The target is the bacterial ribonuclease VapC22: MKLLLDTHTLLWLVEGDAKLTERAADVVADSEAELFLSPASCWELGIKVGLGKIQLQEPLVDYLHDAVRLYELTVLPIGFAHVARVATLPHHHKDPFDRLLVAQALENGLTLLSGDKQLDAYGVARIW

The starting antibody Fv, with residues labelled HC (heavy chain) or LC (light chain) and numbered sequentially along each: VH: EVQLVESGAEVKKPGSSVKVSCKASGDTFNKYAISWVRQAPGQGLEWMGGILPFSGIANYAQKFQGRVTITADESTSTAYMELSSLRSEDTAVYYCARPDDNFPSPILAAFELDVWGQGTTVTVSS VL: QSALTQPASVSGSLGQSVTISCTGSSSDRLSGKYVSWYQQHPGKAPNLMIYDDTRASGVSNRFSGSKSGNTASLTISGLQAEDEADYYCSSPAVENRIVFGGGTKLTVL

The two are predicted to dock like this:
């Protein structure tokens, strides 16, 4: 299964936080799972670190490199097709990071691994 | 250079609890996760849980969820592991362990148990 | 069910090489991917030997780690009597932040 993480899921996975549901943990544990990370989530994390809303144990660049290595994440670049898809999405909410994740998921046939039920309005596959 | 010193051996009755302490030397107590690992006689190593003092986040092995509580006291550089509802199969040596101070990546370090306490023998018998 | 599988025992003659395997579970995609190795002599605490493919400080170059897919290997060359010990692998896993293999007893013949 091809899973696209949101920012919170990345943090919970890396920090070993028990907030992952049993269902989310089961799909991540599957040896056939492929975990994707969007630069949009990395950018959102950078903003939160810069505002002091999230504190990391190491510099952001090292945190991301170590997370990618440790959890075998595939960074999914943002392309023109993703950007074009965002322009056609219904306006269910205004969060630009969530809208870009939805676009990437729809274009690449990915399932969002996210606790945010509001994303269901876009018709994207989501597990939590 | 960092050293971990655990509390002394304990003999407990079934149904009681035990609380083992682990005091760290130096000034890096907050930086690195401390894990608790036990070993029953003639058996392998078993990770019980750990805590990162920096965040206060503790996590537990599924087997021990609900019976183990791990805490940290920054003011004394001491971690604690409390195991409740003791049974005879909980007879084991209980270790605390953490990375050494020179490990370059705190995230990767959380999985490297370089410095070990001397072990605390807990015997559960009637 | 253990997320990491090791052989129960291995043996080798003085001066030879042995390899100990550690394989992650198909039910846990993280197991066996970032593996550390520990040596434990009777009555002693474990000693970190290898993390991923790097020797811990002060560890002899007779010890080396490697991996392929979800299987890691510890190779001990030039076996000496003091290498006779129990060896444990460990890795991150999804269900437990750290898991250990069941251990491998190395006998030096």
């Amino acid at each position: 299964m091809k899973l696209l993480l949101d920012t919170h899921t990345l943090l919970w996975l890396v920090e070993g936080d028990a907030k992952l549901t049993e269902r989310a943990a089961d799909v991540v544990a599957d040896s056939e799972a492929e975990l994707f990370l969007s630069p949009a989530s990395c950018w959102e994390l950078g903003i939160k670190v810069g505002l002091g809303k999230i504190q990391l144990q190491e510099p952001l660049v090292d945190y991301l490199h170590d997370a990618v290595r440790l959890y075998e994440l595939t960074v999914l670049p943002i392309g023109f097709a993703h950007v074009a898809r965002v322009a056609t999405l219904p306006h269910h909410h205004k969060d630009p990071f969530d809208r870009l994740l939805v676009a990437q998921a729809l274009e690449n046939g990915l399932t969002l691994l996210s606790g945010d039920k509001q994303l269901d309005a876009y018709g994207v596959a989501r597990i939590w | 250079e960092v050293q971990l010193v655990e509390s002394g051996a304990e003999v407990k009755k079934p149904g009681s609890s035990v609380k083992v302490s682990c005091k760290a030397s130096g000034d890096t107590f907050n930086k690195y996760a401390i894990s608790w690992v036990r070993q029953a006689p003639g058996q392998g190593l078993e990770w019980m849980g750990g805590i990162l003092p920096f965040s206060g986040i503790a996590n537990y092995a599924q087997k021990f969820q609900g019976r183990v509580t791990i805490t940290a006291d920054e003011s004394t550089s001491t971690a604690y592991m409390e195991l409740s509802s003791l049974r005879s199969e909980d007879t084991a040596v209980y270790y605390c362990a953490r990375p050494d101070d020179n490990f370059p990546s705190p995230i990767l370090a959380a999985f490297e148990l370089d410095v070990w306490g001397q072990g605390t023998t807990v015997t559960v018998s009637s | 069910q253990s997320a990491l599988t090791q052989p129960a025992s291995v043996s080798g003659s003085l001066g030879q090489s042995v390899t100990i395997s550690c394989t992650g579970s198909s039910s846990d995609r993280l197991s066996g991917k970032y593996v550390s190795w520990y040596q434990q002599h009777p009555g002693k605490a474990p000693n970190l030997m290898i993390y991923d493919d790097t020797r811990a400080s002060g560890v002899s170059n007779r010890f080396s780690g490697s991996k392929s897919g979800n299987t890691a290997s510890l190779t001990i060359s030039g076996l000496q009597a003091e290498d006779e010990a129990d060896y444990y692998c460990s890795s991150p896993a999804v269900e437990n932040r750290i898991v250990f293999g069941g251990g491998t007893k190395l006998t030096v013949l």

All structures and binding outcomes here come from computational prediction, not from measurement.

## LC position 32

What does leucine in place of LC Gly32 do in CDR-L1? It is predicted to boost binding greatly, and this mutant becomes the parent for further substitutions. Neither residue touches the target steadily, so the effect may be indirect, perhaps through a less flexible loop. Nearby, LC Arg29 gains contacts with target Val28 and Ser31 while losing one with Glu72.

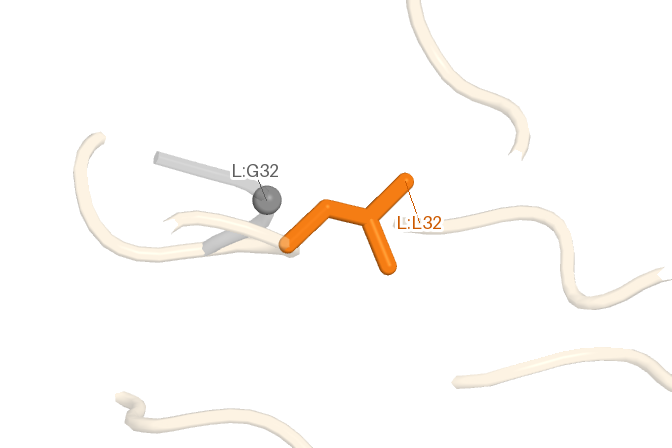
Leucine (orange) replaces LC Gly32 (gray), with no target residue (blue in close-ups) near enough to draw. Only one of the repeated predictions is pictured each time, with dashes for its possible hydrogen bonds; the description keeps to bonds found in a majority of the models.

## HC 52 and LC 29

What about isoleucine in place of HC Leu52 in CDR-H2, with glutamine in place of LC Arg29? The pair is predicted to diminish binding. Isoleucine adds contact with target Glu15, but the shorter glutamine loses arginine's hydrogen bond to the Ala33 backbone and its packing against Ser31, Leu35 and Tyr71. Those losses may outweigh the gain.

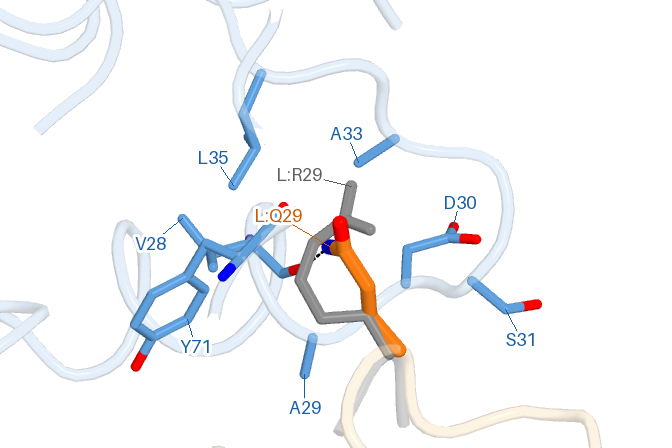
Glutamine replaces LC Arg29 near target Ala33, Leu35 and Tyr71.

## HC 105 and LC 29

How does phenylalanine in place of HC Ser105 in CDR-H3 fare alongside lysine in place of LC Arg29? Predicted binding diminishes sharply. Phenylalanine rests against target Asp66 but cannot make serine's hydrogen bond. Lysine keeps the positive charge yet loses Val28, Ser31 and Tyr71. Either substitution could be responsible.

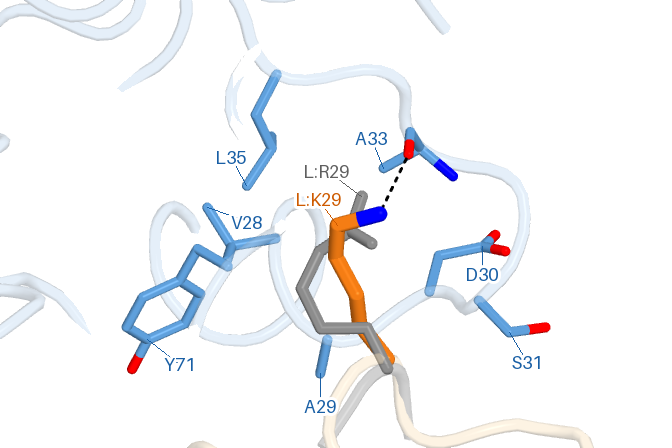
Lysine replaces LC Arg29 near target Val28, Ser31 and Tyr71.

## HC positions 52 and 54

What if isoleucine in place of HC Leu52 comes with leucine in place of HC Phe54? Together they are predicted to boost binding, and both enter the parent. Isoleucine reaches target Glu15 while retaining Gln57; leucine keeps only Gln55 of phenylalanine's neighbours. The pair may fit this surface better, though neither can be credited alone.

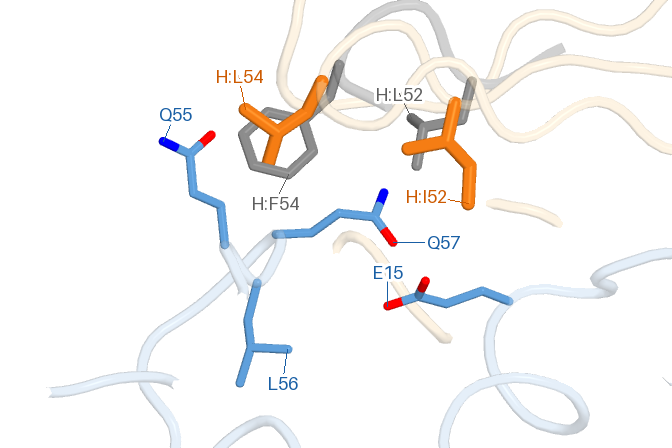
Isoleucine and leucine replace HC Leu52 and Phe54 near target Glu15, Gln55 and Gln57.

## HC position 55

Does threonine in place of HC Ser55 matter? Predicted binding is essentially unchanged, and the parent stays. Serine has no stable target contact, and threonine merely grazes target Gln55.

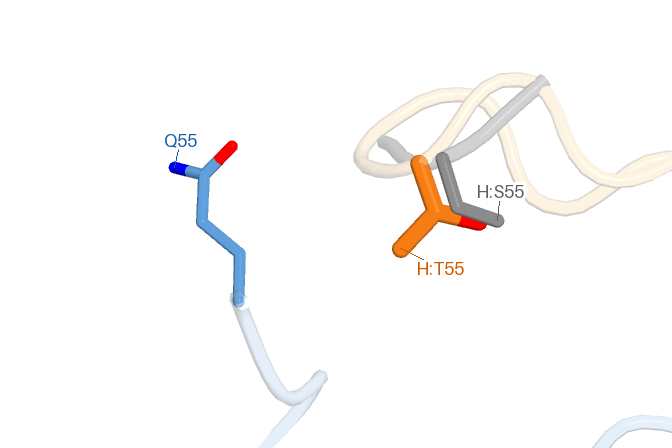
Threonine replaces HC Ser55 near target Gln55.

## LC position 30

What follows from alanine in place of LC Leu30? It is predicted to diminish binding greatly. Leucine lies against target Leu70 and Tyr71, contacts that alanine's methyl group loses. The antibody shifts, and heavy-chain contacts with Glu15 and Gln57 are lost, suggesting that leucine is a hydrophobic anchor.

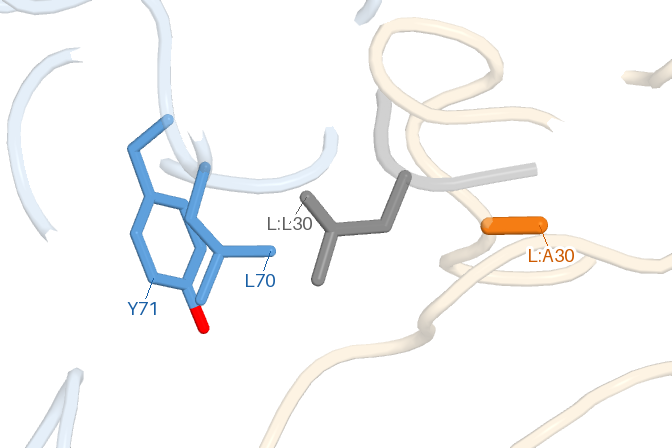
Alanine replaces LC Leu30 near target Leu70 and Tyr71.

## LC position 34

And phenylalanine in place of LC Tyr34? Modelled binding holds steady, so tyrosine remains. The ring still meets target Leu70 and now touches Arg69, which suggests the hydroxyl is dispensable.

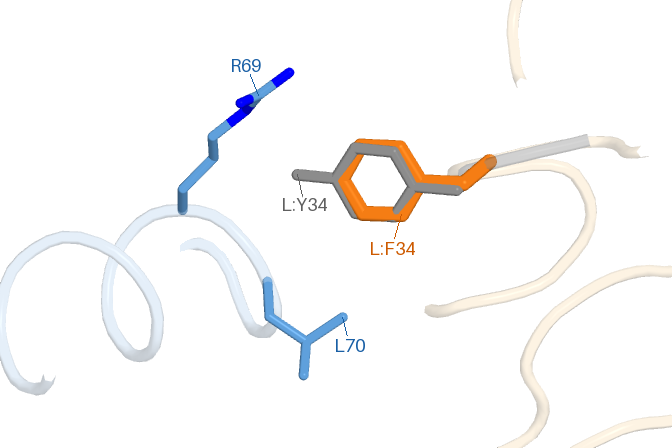
Phenylalanine replaces LC Tyr34 near target Arg69 and Leu70.

## LC position 95

What happens with methionine in place of LC Glu95 in CDR-L3? This mutant is predicted to boost binding and becomes the parent. Glutamate sits near target Glu22 and Asp26, which share its negative charge. Methionine keeps contact with Ala25 and adds Gly16, Asp17 and Leu20, while its backbone hydrogen-bonds to Tyr71. Relieved repulsion and fuller packing probably both contribute.

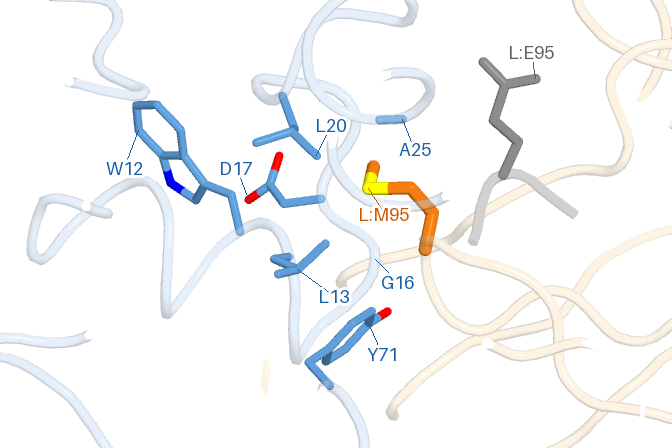
Methionine replaces LC Glu95 near target Gly16, Leu20 and Ala25, with the old binder overlaid on the new pose.

## HC position 111

How does CDR-H3 respond to isoleucine in place of HC Phe111? Predicted binding scarcely moves, and the parent is kept. This position loses contact with target Leu70, perhaps offset by new packing elsewhere, against Ala67 and Leu13.

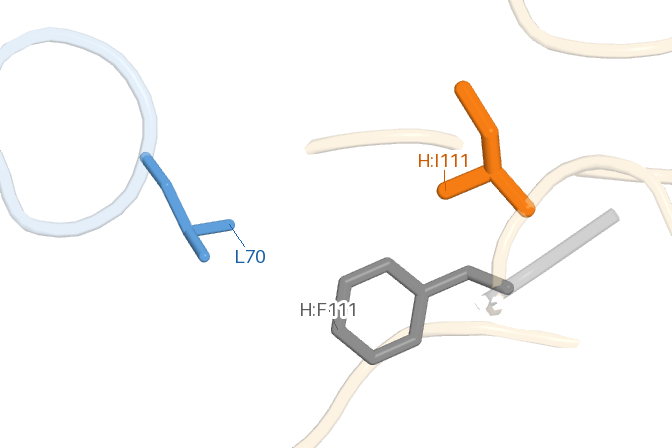
Isoleucine replaces HC Phe111 near target Leu70.

## HC 105 and LC 26

What comes of arginine in place of both HC Ser105 and LC Ser26? Computed binding stays level, and neither is adopted. HC Arg105 forms salt bridges with target Asp62 and Asp66, while LC Arg26 preserves a backbone hydrogen bond to Ser31. The cost of stripping water from the charges may cancel their attraction.

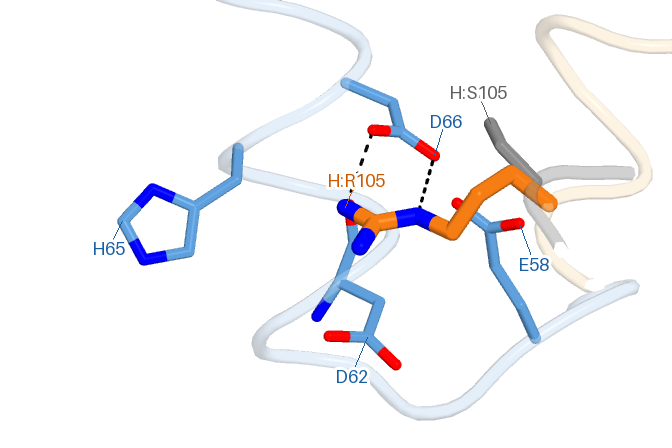
Arginine replaces HC Ser105 near target Asp62 and Asp66.

## LC positions 29 and 97

What about tyrosine in place of LC Arg29, with aspartate in place of LC Arg97? The combination is predicted to diminish binding severely. Tyrosine loses arginine's hydrogen bonds to the target backbone at Val28, Asp30 and Ala33, and its salt bridge to Glu72. Aspartate forfeits another, to Glu22. Removing positive charge beside these acids plausibly hurts, but the two effects are entangled.

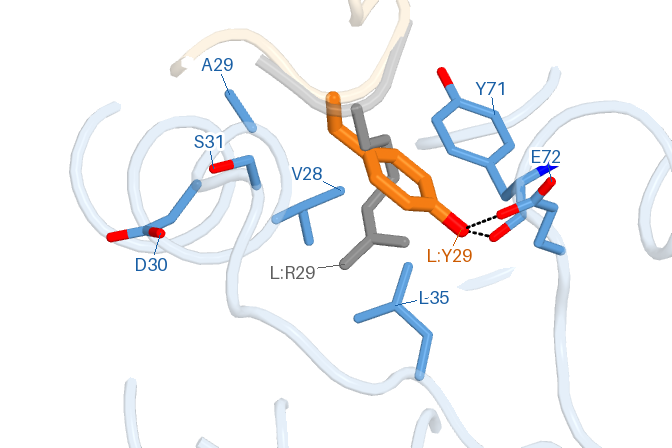
Tyrosine replaces LC Arg29 near target Val28, Asp30 and Glu72.

## HC position 108

What does glutamate in place of HC Leu108 bring? Binding is predicted to stay much the same, so leucine remains. Packing against target Asp66 and Leu70 gives way to a salt bridge with Arg69, whose benefit may be offset by repulsion from Asp66.

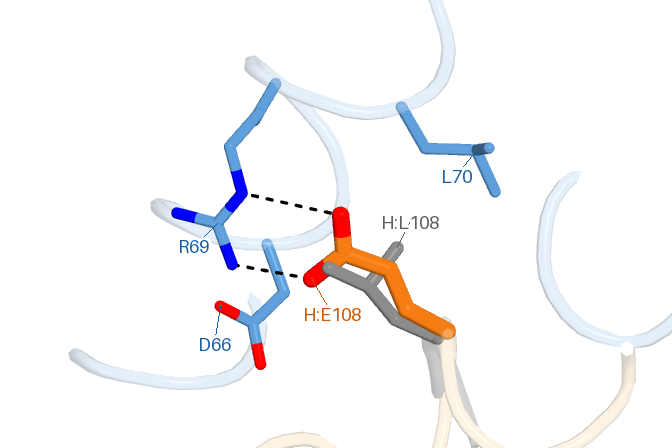
Glutamate replaces HC Leu108 near target Asp66, Arg69 and Leu70.

## Tyrosine at LC 29

How does tyrosine in place of LC Arg29 behave alone? It is predicted to diminish binding, though less than when paired with LC Asp97. A new hydrogen bond to the backbone of target Tyr71 apparently cannot replace arginine's network. The milder decline suggests that the charge reversal at LC 97 also does harm.

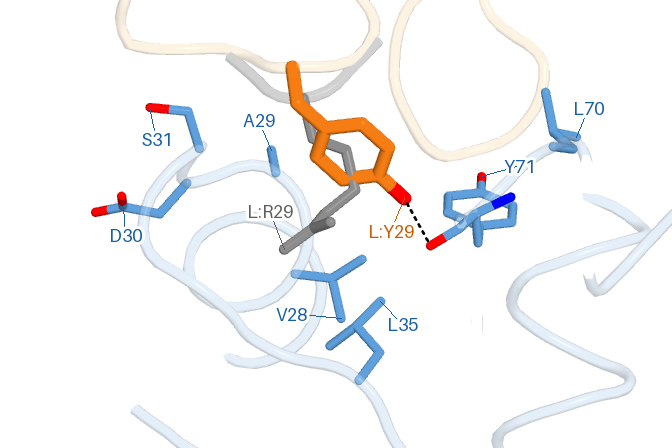
Tyrosine replaces LC Arg29 near target Ala29, Ser31 and Tyr71.

## HC 105 and LC 28

What results from glutamine in place of HC Ser105 and tyrosine in place of LC Asp28? There is little predicted change in binding, and the parent stands. Glutamine touches target Asp66 without serine's hydrogen bond, so that bond seems optional. Tyrosine, like aspartate, only brushes target Ala29 and Ser31.

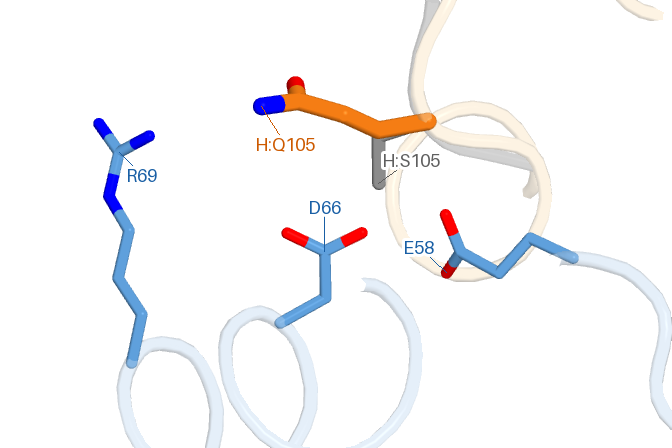
Glutamine replaces HC Ser105 near target Glu58, Asp66 and Arg69.

## Phenylalanine at LC 29

What of phenylalanine in place of LC Arg29? The substitution is predicted to diminish binding. The ring lies against target Ala29 and Tyr71, and the main-chain hydrogen bond to Ala29 survives. Arginine's side-chain hydrogen bonds and salt bridge disappear, which likely explains the decline.

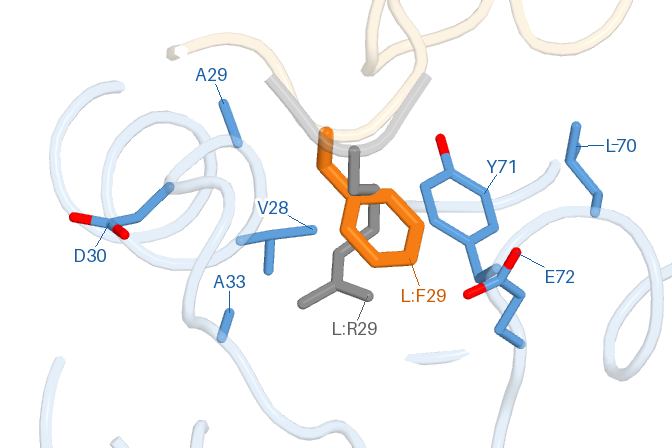
Phenylalanine replaces LC Arg29 near target Ala29, Tyr71 and Glu72.

## Threonine at LC 95

How does threonine in place of LC Met95 compare? Modelled binding diminishes. Threonine only skims target Ala25 and Asp26, giving up Gly16, Asp17 and Leu20. Since it too is uncharged, methionine's advantage over it seems to lie in reach and packing.

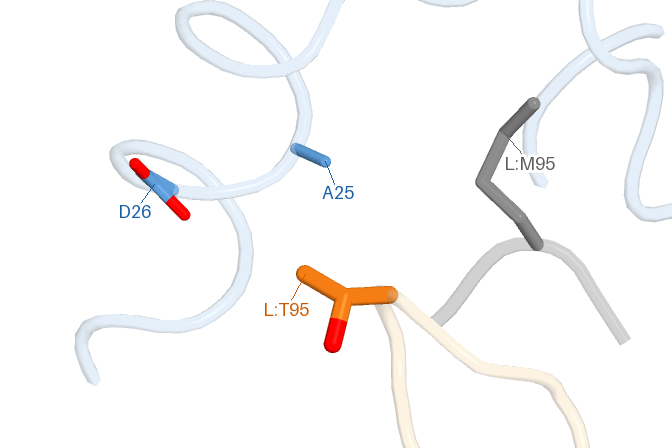
Threonine replaces LC Met95 near target Ala25 and Asp26, with the old binder overlaid on the new pose.

## HC 54 and LC 95

What happens with glycine in place of HC Leu54 and asparagine in place of LC Met95? These are predicted to diminish binding. Glycine loses target Gln55 and Gln57. Asparagine retains Gly16 and Leu20 and hydrogen-bonds to the Asp17 backbone, but loses Ala25. Reduced packing at either site could be the cause.

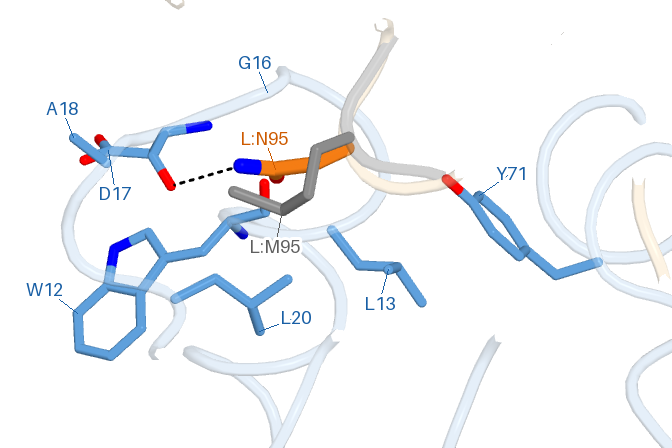
Asparagine replaces LC Met95 near target Gly16, Asp17 and Leu20.

## What the predictions favor

The best design carries HC Ile52, HC Leu54, LC Leu32 and LC Met95, which together are predicted to boost binding greatly over the start: VH: EVQLVESGAEVKKPGSSVKVSCKASGDTFNKYAISWVRQAPGQGLEWMGGIIPLSGIANYAQKFQGRVTITADESTSTAYMELSSLRSEDTAVYYCARPDDNFPSPILAAFELDVWGQGTTVTVSS VL: QSALTQPASVSGSLGQSVTISCTGSSSDRLSLKYVSWYQQHPGKAPNLMIYDDTRASGVSNRFSGSKSGNTASLTISGLQAEDEADYYCSSPAVMNRIVFGGGTKLTVL

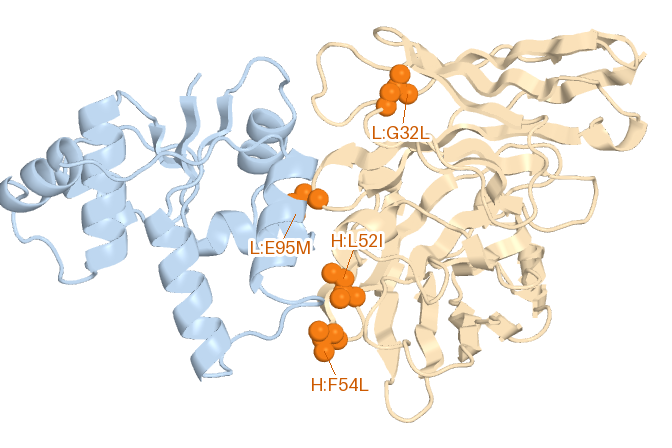
The final complex shows the target in pale blue, the binder in pale orange and the substituted side chains as orange spheres.

Against VapC22, the predictions put most weight on the light chain. They favor arginine at LC 29 to bond with the target backbone and Glu72, leucine at LC 30 to cover Leu70 and Tyr71, and a long nonpolar side chain at LC 95 to reach Gly16, Asp17 and Leu20. Leucine is preferred to glycine at LC 32, apparently for indirect reasons, and arginine probably suits LC 97, opposite target Glu22.

In the heavy chain, they favor isoleucine and leucine together at HC 52 and 54, beside target Glu15, Gln55 and Gln57. CDR-H3 tolerates several substitutions, but extra salt bridges there bring no predicted gain. The changes to avoid are replacing LC Arg29, shortening LC Leu30 or LC Met95, and placing acidic side chains in CDR-L3 near target Glu22 and Asp26.